# Shaping an antibody interface against a bacterial response regulator

The target is a bacterial response regulator transcription factor: MVTLRAAGEQSERQQGGNQALIEPLSERELEVLQLVAAGLSNREISERLFLALSTVKGHNRNIYDKLQVQRRTEAIARARELGIL

The starting antibody Fv, numbered sequentially along each chain, is: VH: EVQLQESGPSLVKPSQTLSLTCSVTGDSSNIISWSWIRKFPGNKLEYMGYIMLLGNTNYHPSLKSRISITRDTSKNQHYLQLSSVTTEDTATYYCANLTQGYWGEGTLVTVSA VL: DIVLTQSPATLSVTPGDSVSLSCRASQSIRNELHWYQQKSHESPRLLIKYASTLQSGIPSRFSGSGSGTDFTLSINSVETEDFGMYFCQQGLRAIRTFGGGTKLEIK

The predicted pose of the binder on its target:
Amino acid sequence: MVTLRAAGEQSERQQGGNQALIEPLSERELEVLQLVAAGLSNREISERLFLALSTVKGHNRNIYDKLQVQRRTEAIARARELGIL
Amino acid sequence: EVQLQESGPSLVKPSQTLSLTCSVTGDSSNIISWSWIRKFPGNKLEYMGYIMLLGNTNYHPSLKSRISITRDTSKNQHYLQLSSVTTEDTATYYCANLTQGYWGEGTLVTVSA
Amino acid sequence: DIVLTQSPATLSVTPGDSVSLSCRASQSIRNELHWYQQKSHESPRLLIKYASTLQSGIPSRFSGSGSGTDFTLSINSVETEDFGMYFCQQGLRAIRTFGGGTKLEIK
């Protein structure tokens, strides 16, 4: 059975999931993760948020470390599993 | 230039739902989260919560049972609903994005019988 | 919750004085501390990001320092337009918290 969660339930899981991390994601890191999940490249994210490319890469490293993953696709999958996305 | 503007009633009765709108104008493509902040009498600031681009929300734990933040992307607006208000909810309400440094002008909402 | 304690609550000075405002966090927030100015009937204005990064358009008489739990906003040679409220804000957690503020007022 494929279970799709209600919007309100998804919001509660996201709040609990991020808070359950040893070090929760910051608001900026959550914004970057939103754009990562929306399919934007690091350059596109840097242009959209008016951030240096190196800053975006730094945010990605922090996101991966906090989610305990090594790769972009793993970060998206892990965040969805935790209800962060 | 990005501008944020709050609108809604300035007076709300206890037990009612406070409903505010934030209208965003200008090139807002760099806004990925939409948040509400309030300032109580006595200058205490409280970050109430946000909604993200993909619809994910996060709320201050003390407000979680009463707060809802939603968006209408076609109108470039986002909304605050705070249910079951009391006089302790009297505050100036701001819509904001703190990562880009955008603040609305603020709107005073008084909760009074 | 990460509690930010600002001191002093009120600081009365004469234009030309140099001042320091304190913000102490209840736990380490690394460099995730930001400073705002808010004058009467205005929205908060970001002055300093990440403890020490001066924002564009903010006069160089403003500076910030500190990391971990103890942070300072300094204003060298206060000008009349500097009077108002100053808030620190932690950015470590997505649900931010603010300090109680320091009122900078004319002596």

All structures and binding changes described here come from computer prediction, with nothing measured at the bench.

## Heavy CDR-H2 and CDR-H3

The first variant, heavy G55->Y, scores far below the starting design in the prediction. G55, in CDR-H2, has no stable contact with the target. The tyrosine rests against target L4, but the antibody now binds in a different pose. Glycine allows tight turns and takes up little room, so the original arrangement may depend on one of those properties.

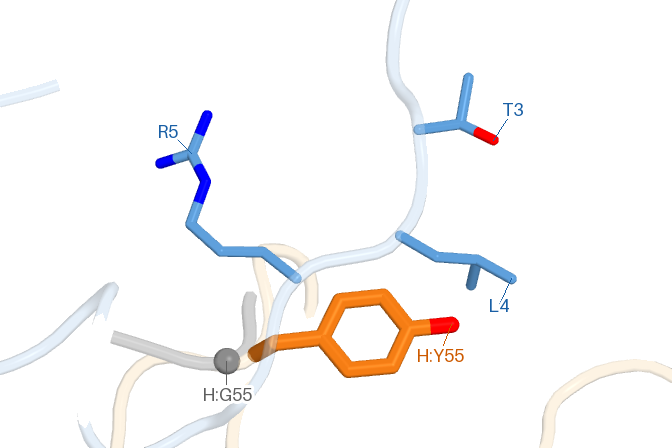
Heavy G55->Y near target T3, L4 and R5, with the old side chain in gray, the new one in orange and target residues in blue. These views use one predicted model apiece and draw its polar contacts as dashes; a bond that most other predictions lack is treated as absent in the text.

With heavy M52->T + heavy T99->E, predicted affinity falls sharply. In the baseline, still the starting design, M52 of CDR-H2 lies against target L30, E31 and Q34. T99 of CDR-H3 nestles among target E27, R28 and E31, hydrogen bonding to E31 and making a backbone hydrogen bond with R28. The variant has no reliable pose. A shorter residue at 52 and an acid beside the target's glutamates are both plausible causes, and this pair cannot separate them.

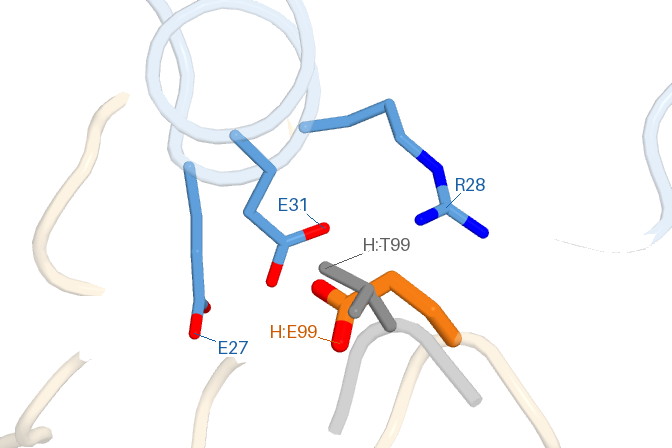
Heavy T99->E with target E27, R28 and E31.

## Around target E27 and E31

Heavy S33->L is expected to hurt. This CDR-H1 serine hydrogen bonds to target E27 and E31, whereas leucine has no hydroxyl and only grazes E31. The bond from heavy framework Y47 to E27 also goes, as do the contacts of heavy M52 with E31 and heavy N56 with target Q14. A larger, greasy side chain seems a poor fit beside these carboxylates.

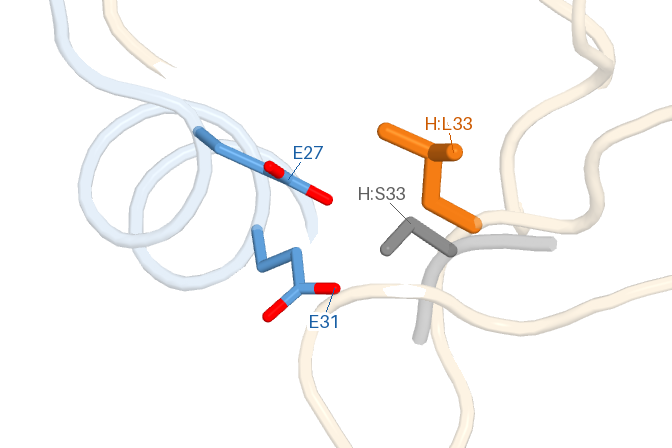
Heavy S33->L with target E27 and E31.

Heavy T99->M + light A94->S comes out behind in the prediction. Methionine still touches target R28 and E31 but gives up threonine's hydrogen bonds and its contact with E27. In CDR-L3, A94 sits against E27, while the serine only skims target L25 and L30. Light R93 gains a hydrogen bond to target Q19, but heavy Y47 loses its bond to E27. Either substitution could be responsible.

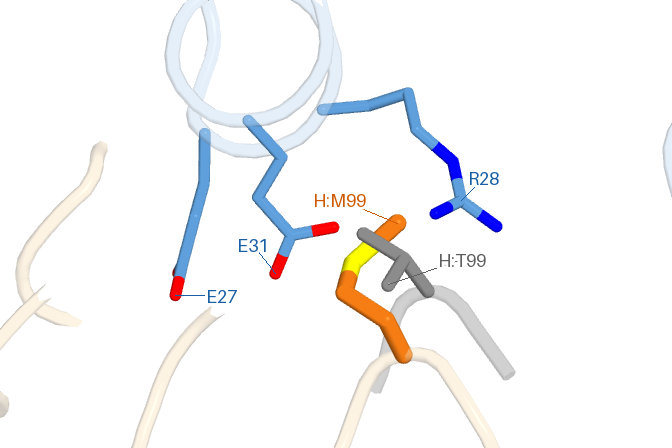
Heavy T99->M with target E27, R28 and E31.

Heavy S33->R is predicted to be strongly deleterious. The chemistry looks attractive: in place of serine's hydrogen bonds, arginine forms salt bridges with target E27 and E31 and reaches the backbone of E27. Yet heavy Y47 and T99 lose their hold on E27, and heavy N97 loses its hydrogen bond to E31. The long side chain probably crowds out the glutamates' other partners.

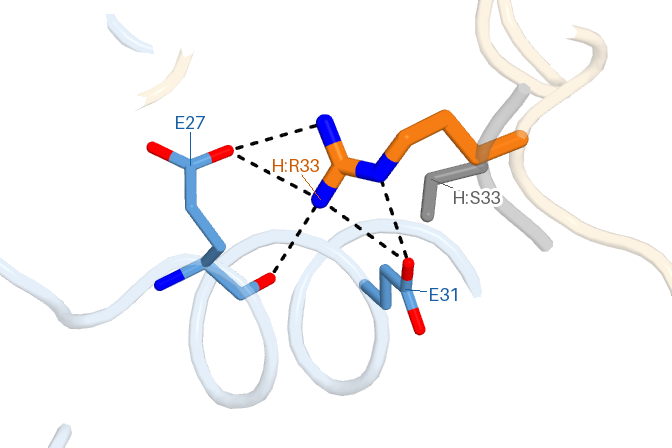
Heavy S33->R with target E27 and E31.

Predicted affinity also drops with heavy S33->Y. Tyrosine keeps a hydroxyl, but the pose shifts and the ring meets target I22 instead of the glutamates. Heavy Y47 and N97 again lose their hydrogen bonds. With greasy, charged and aromatic replacements all behind serine, size is the likely common problem.

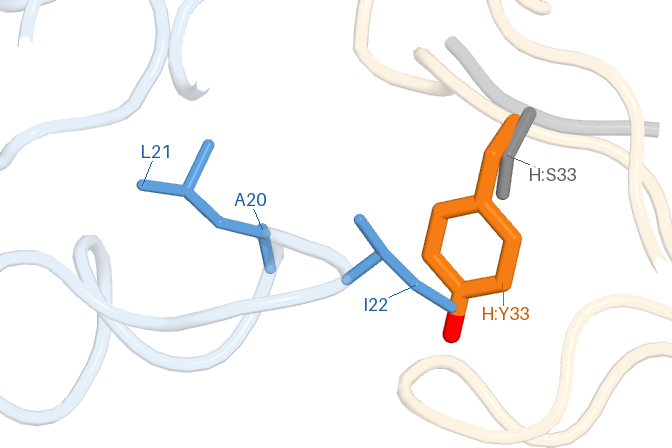
Heavy S33->Y near target A20, L21 and I22, with the old binder laid onto the new pose.

## The CDR-H2 tip and the CDR3 loops

Heavy L53->G scores far below the baseline, and the prediction cannot settle on a pose. The CDR-H2 leucine only brushes target Q34, L35 and R48, so its contacts do not explain a loss this large. It may support the shape of the loop, which glycine would loosen.

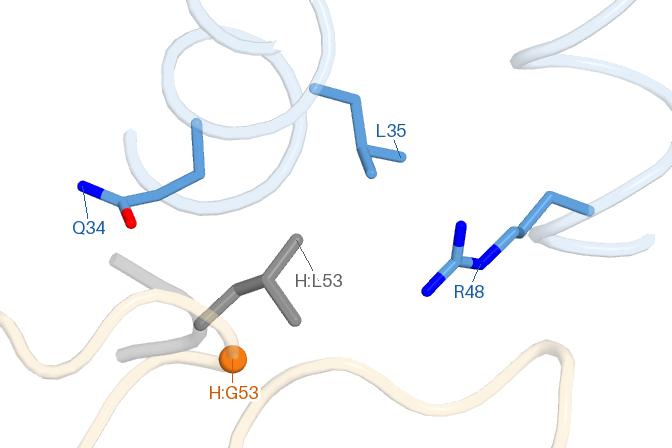
Heavy L53->G, laid onto the baseline pose, with target Q34, L35 and R48.

Light A94->F is predicted to be neutral, and the baseline keeps alanine. The contact between A94 and target E27 gives way to a faint approach of the ring to target N18 and Q19, and heavy Y47 loses its bond to E27. There appears to be room for bulk here, though no reward for it.

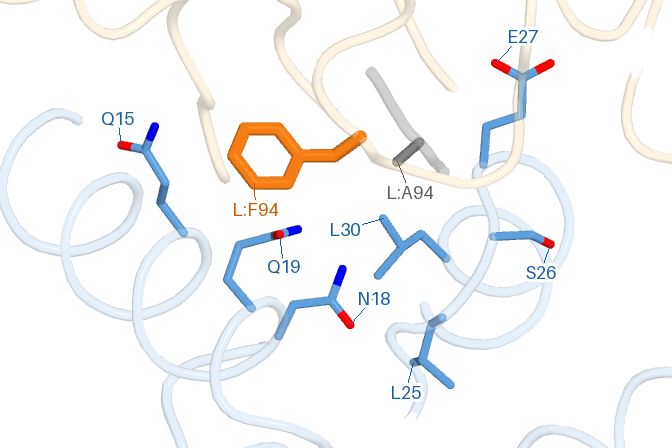
Light A94->F among target Q15, N18, Q19, L25, S26, E27 and L30.

Heavy L53->Q + heavy L54->N is expected to hurt badly. In the baseline, L53 makes only glancing contacts, while L54 leans on target Q34 and hydrogen bonds to it through the backbone. With both made polar, no dependable pose emerges. The loop tip may need its hydrophobic character, although the effect cannot be assigned to either leucine alone.

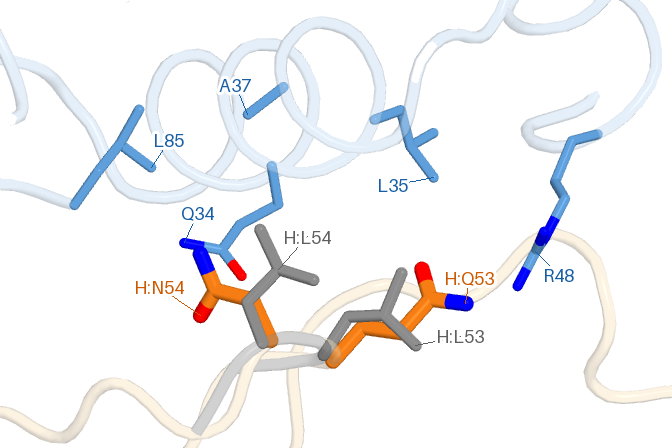
Heavy L53->Q + heavy L54->N, laid onto the baseline pose, with target Q34, L35, A37, R48 and L85.

For heavy T99->D on its own, predicted affinity falls steeply and the pose becomes uncertain. Threonine offers a hydroxyl to target E31, while aspartate would put a negative charge beside both E27 and E31. Every replacement tried here, methionine included, removes that hydroxyl, which suggests it matters. Repulsion probably adds to the cost of the acids.

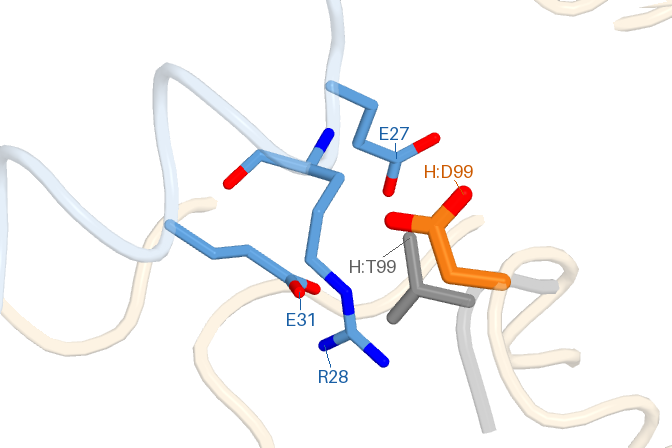
Heavy T99->D, laid onto the baseline pose, with target E27, R28 and E31.

Light A94->N lands far behind in the prediction. Alanine touches target E27, but the asparagine variant cannot be placed with any confidence. Size alone is an unlikely cause, since phenylalanine is tolerated. Both variants with a polar residue here fare worse, which hints at a nonpolar preference, although the serine came with a second substitution.

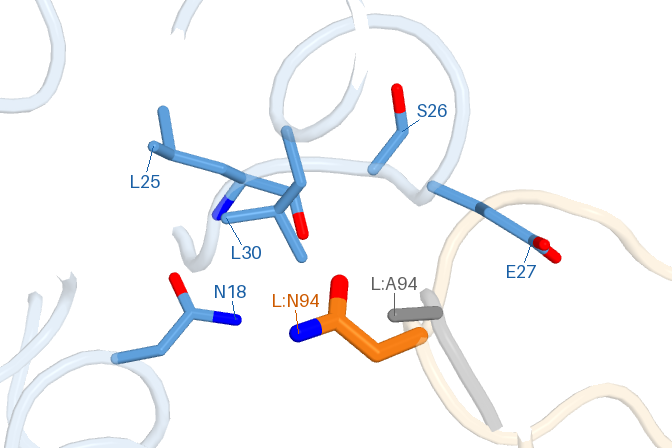
Light A94->N, laid onto the baseline pose, with target N18, L25, S26, E27 and L30.

## The target's E23 to R28 stretch and R48

Light L92->N is predicted to be beneficial and becomes the new baseline. Neither side chain does much directly: the CDR-L3 leucine grazes target E23 and S26, and asparagine grazes P24, L25 and S26. Nearby, however, light E32 gains a hydrogen bond to S26, and light G91 pairs backbone to backbone with target E27. Heavy S33 and Y47 lose their bonds to E27, and heavy T99 loses its backbone bond with R28. Asparagine may let the light chain settle better against this largely polar stretch.

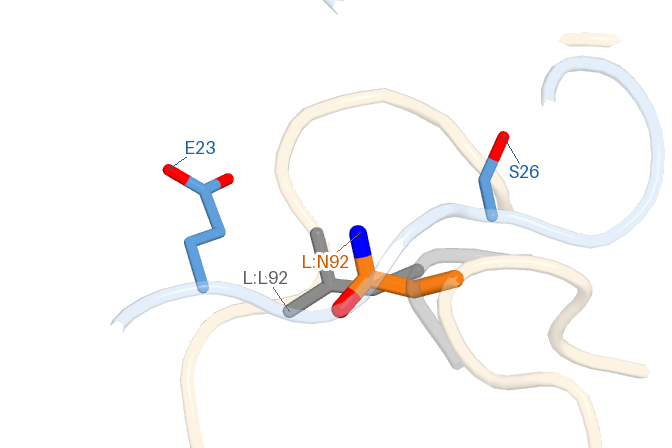
Light L92->N with target E23 and S26.

Predicted affinity rises with heavy S29->I + heavy Q100->E, and both are carried forward. In CDR-H1, isoleucine keeps serine's backbone hydrogen bond to target R48 and adds side-chain packing against it. In CDR-H3, Q100 had only slight contact with target R28 and L49, whereas glutamate forms a salt bridge with R28. Light framework K49 ends up near R28, a like-charge pairing that the new acid may soften. Both substitutions make chemical sense, but neither is tested alone.

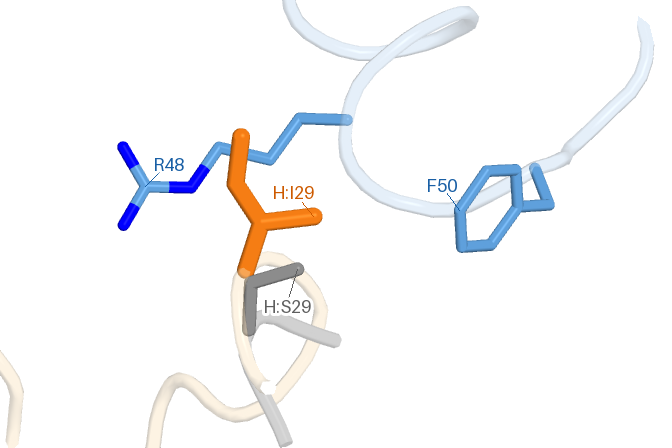
Heavy S29->I with target R48 and F50.

Light R96->G comes out ahead in the prediction and joins the baseline. The CDR-L3 arginine presses against target E27 and forms a salt bridge with it, while glycine makes no lasting contact. With the arginine gone, heavy S33 and Y47 regain their hydrogen bonds to E27 and Y47 also lies against it, though light G91 loses its backbone bond. As with heavy S33->R, the inference is that an arginine competes with partners that suit E27 better.

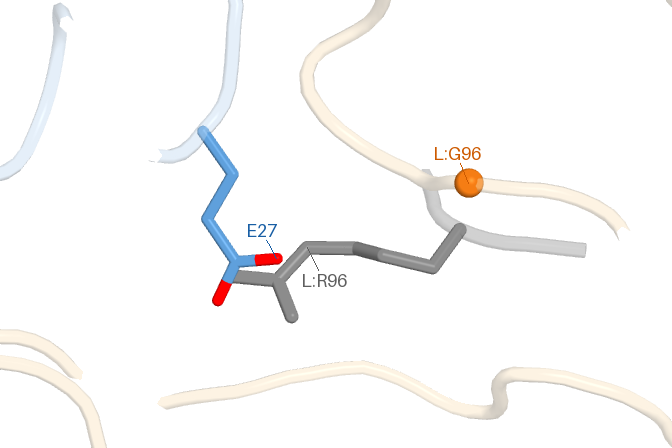
Light R96->G with target E27.

## Contacts along the target's P24 to A37 segment

Heavy L54->G + heavy L98->I is predicted to be highly deleterious, leaving no trustworthy pose. In the baseline, L54 covers target Q34 and A37 and makes a backbone hydrogen bond with Q34, while L98 of CDR-H3 hardly reaches target E27. Losing the L54 side chain would fit the earlier trouble at this loop tip, but isoleucine's branching could also distort CDR-H3.

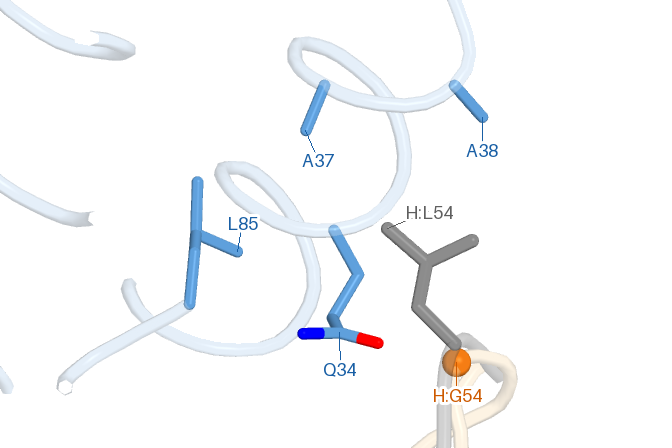
Heavy L54->G, laid onto the baseline pose, with target Q34, A37, A38 and L85.

Light R93->H scores about level with the baseline in the prediction and is not kept. Both residues rest on target P24 from CDR-L3, but histidine lacks the backbone pairing with E27. In exchange, heavy S35 bonds to E27, light A94 makes a backbone bond with target N18, and heavy Y50 trades E27 for target L30. These changes seem to cancel.

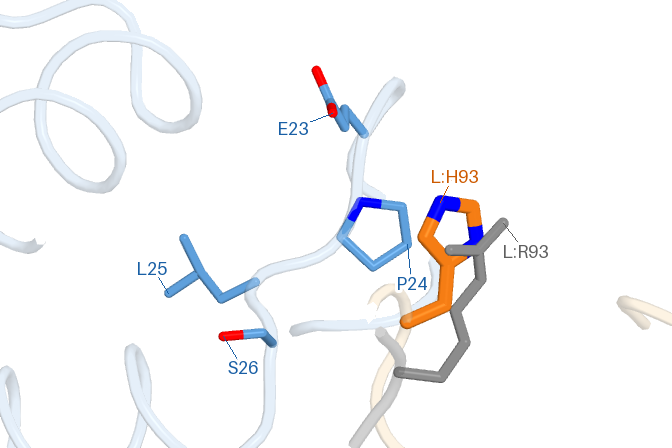
Light R93->H with target E23, P24, L25 and S26.

Heavy N97->F is expected to make little difference, so asparagine stays. N97 in CDR-H3 hydrogen bonds to target E31, while phenylalanine finds no consistent contact. Heavy S33 also loses its bond to E27, and heavy T99 its packing against target R28. The contacts do not explain why these losses cost so little.

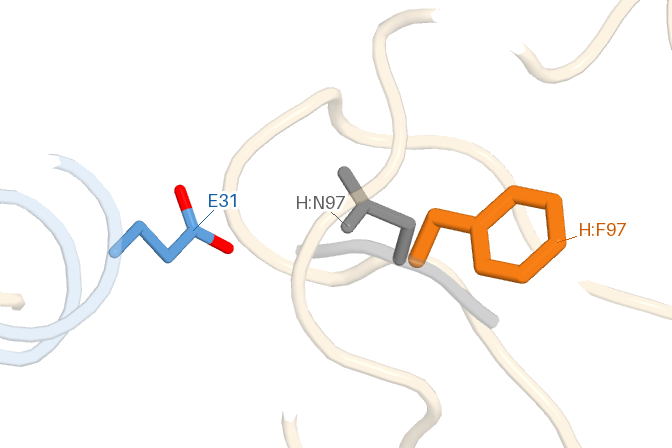
Heavy N97->F with target E31.

## The complex as a whole

The best design combines heavy S29->I + heavy Q100->E + light L92->N + light R96->G. It scores far above the start in the prediction, with a confidently modelled interface.

Its sequence is: VH: EVQLQESGPSLVKPSQTLSLTCSVTGDSINIISWSWIRKFPGNKLEYMGYIMLLGNTNYHPSLKSRISITRDTSKNQHYLQLSSVTTEDTATYYCANLTEGYWGEGTLVTVSA VL: DIVLTQSPATLSVTPGDSVSLSCRASQSIRNELHWYQQKSHESPRLLIKYASTLQSGIPSRFSGSGSGTDFTLSINSVETEDFGMYFCQQGNRAIGTFGGGTKLEIK

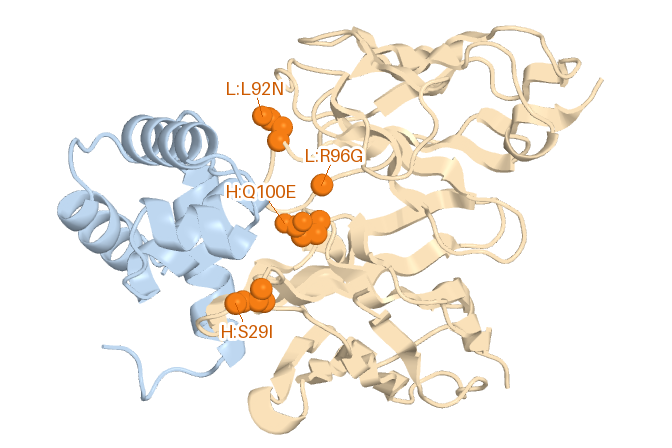
The whole final complex, with the target in pale blue, the binder in pale orange and side chains that differ from the start as orange spheres.

## What this target wants from a binder

At target E27 and E31, the predictions favor neutral hydrogen-bonding partners: a small serine at heavy 33 and a threonine at heavy 99, supported by heavy Y47. They disfavor bulk at heavy 33, an acid at heavy 99, and arginine at heavy 33 or light 96, despite the salt bridges it makes.

Along target L30, Q34, L35 and A37, the modelled interface rests on hydrophobic heavy I32, M52 and L54, with CDR-H2 hydrogen bonds to Q34. Every variant that alters heavy 52 to 55 does far worse in the prediction, several as paired substitutions, so the safest choice is to keep the methionine, the leucines and the glycine.

Around this core, the predictions favor an acid at heavy 100 facing target R28 together with isoleucine at heavy 29 against target R48. In CDR-L3, they favor asparagine over leucine at light 92 and glycine at light 96, and they accept alanine or phenylalanine at light 94 but not asparagine. Light 93 and heavy 97 each tolerate the one replacement tried. Throughout, a new contact is worth weighing against the neighboring contacts it displaces.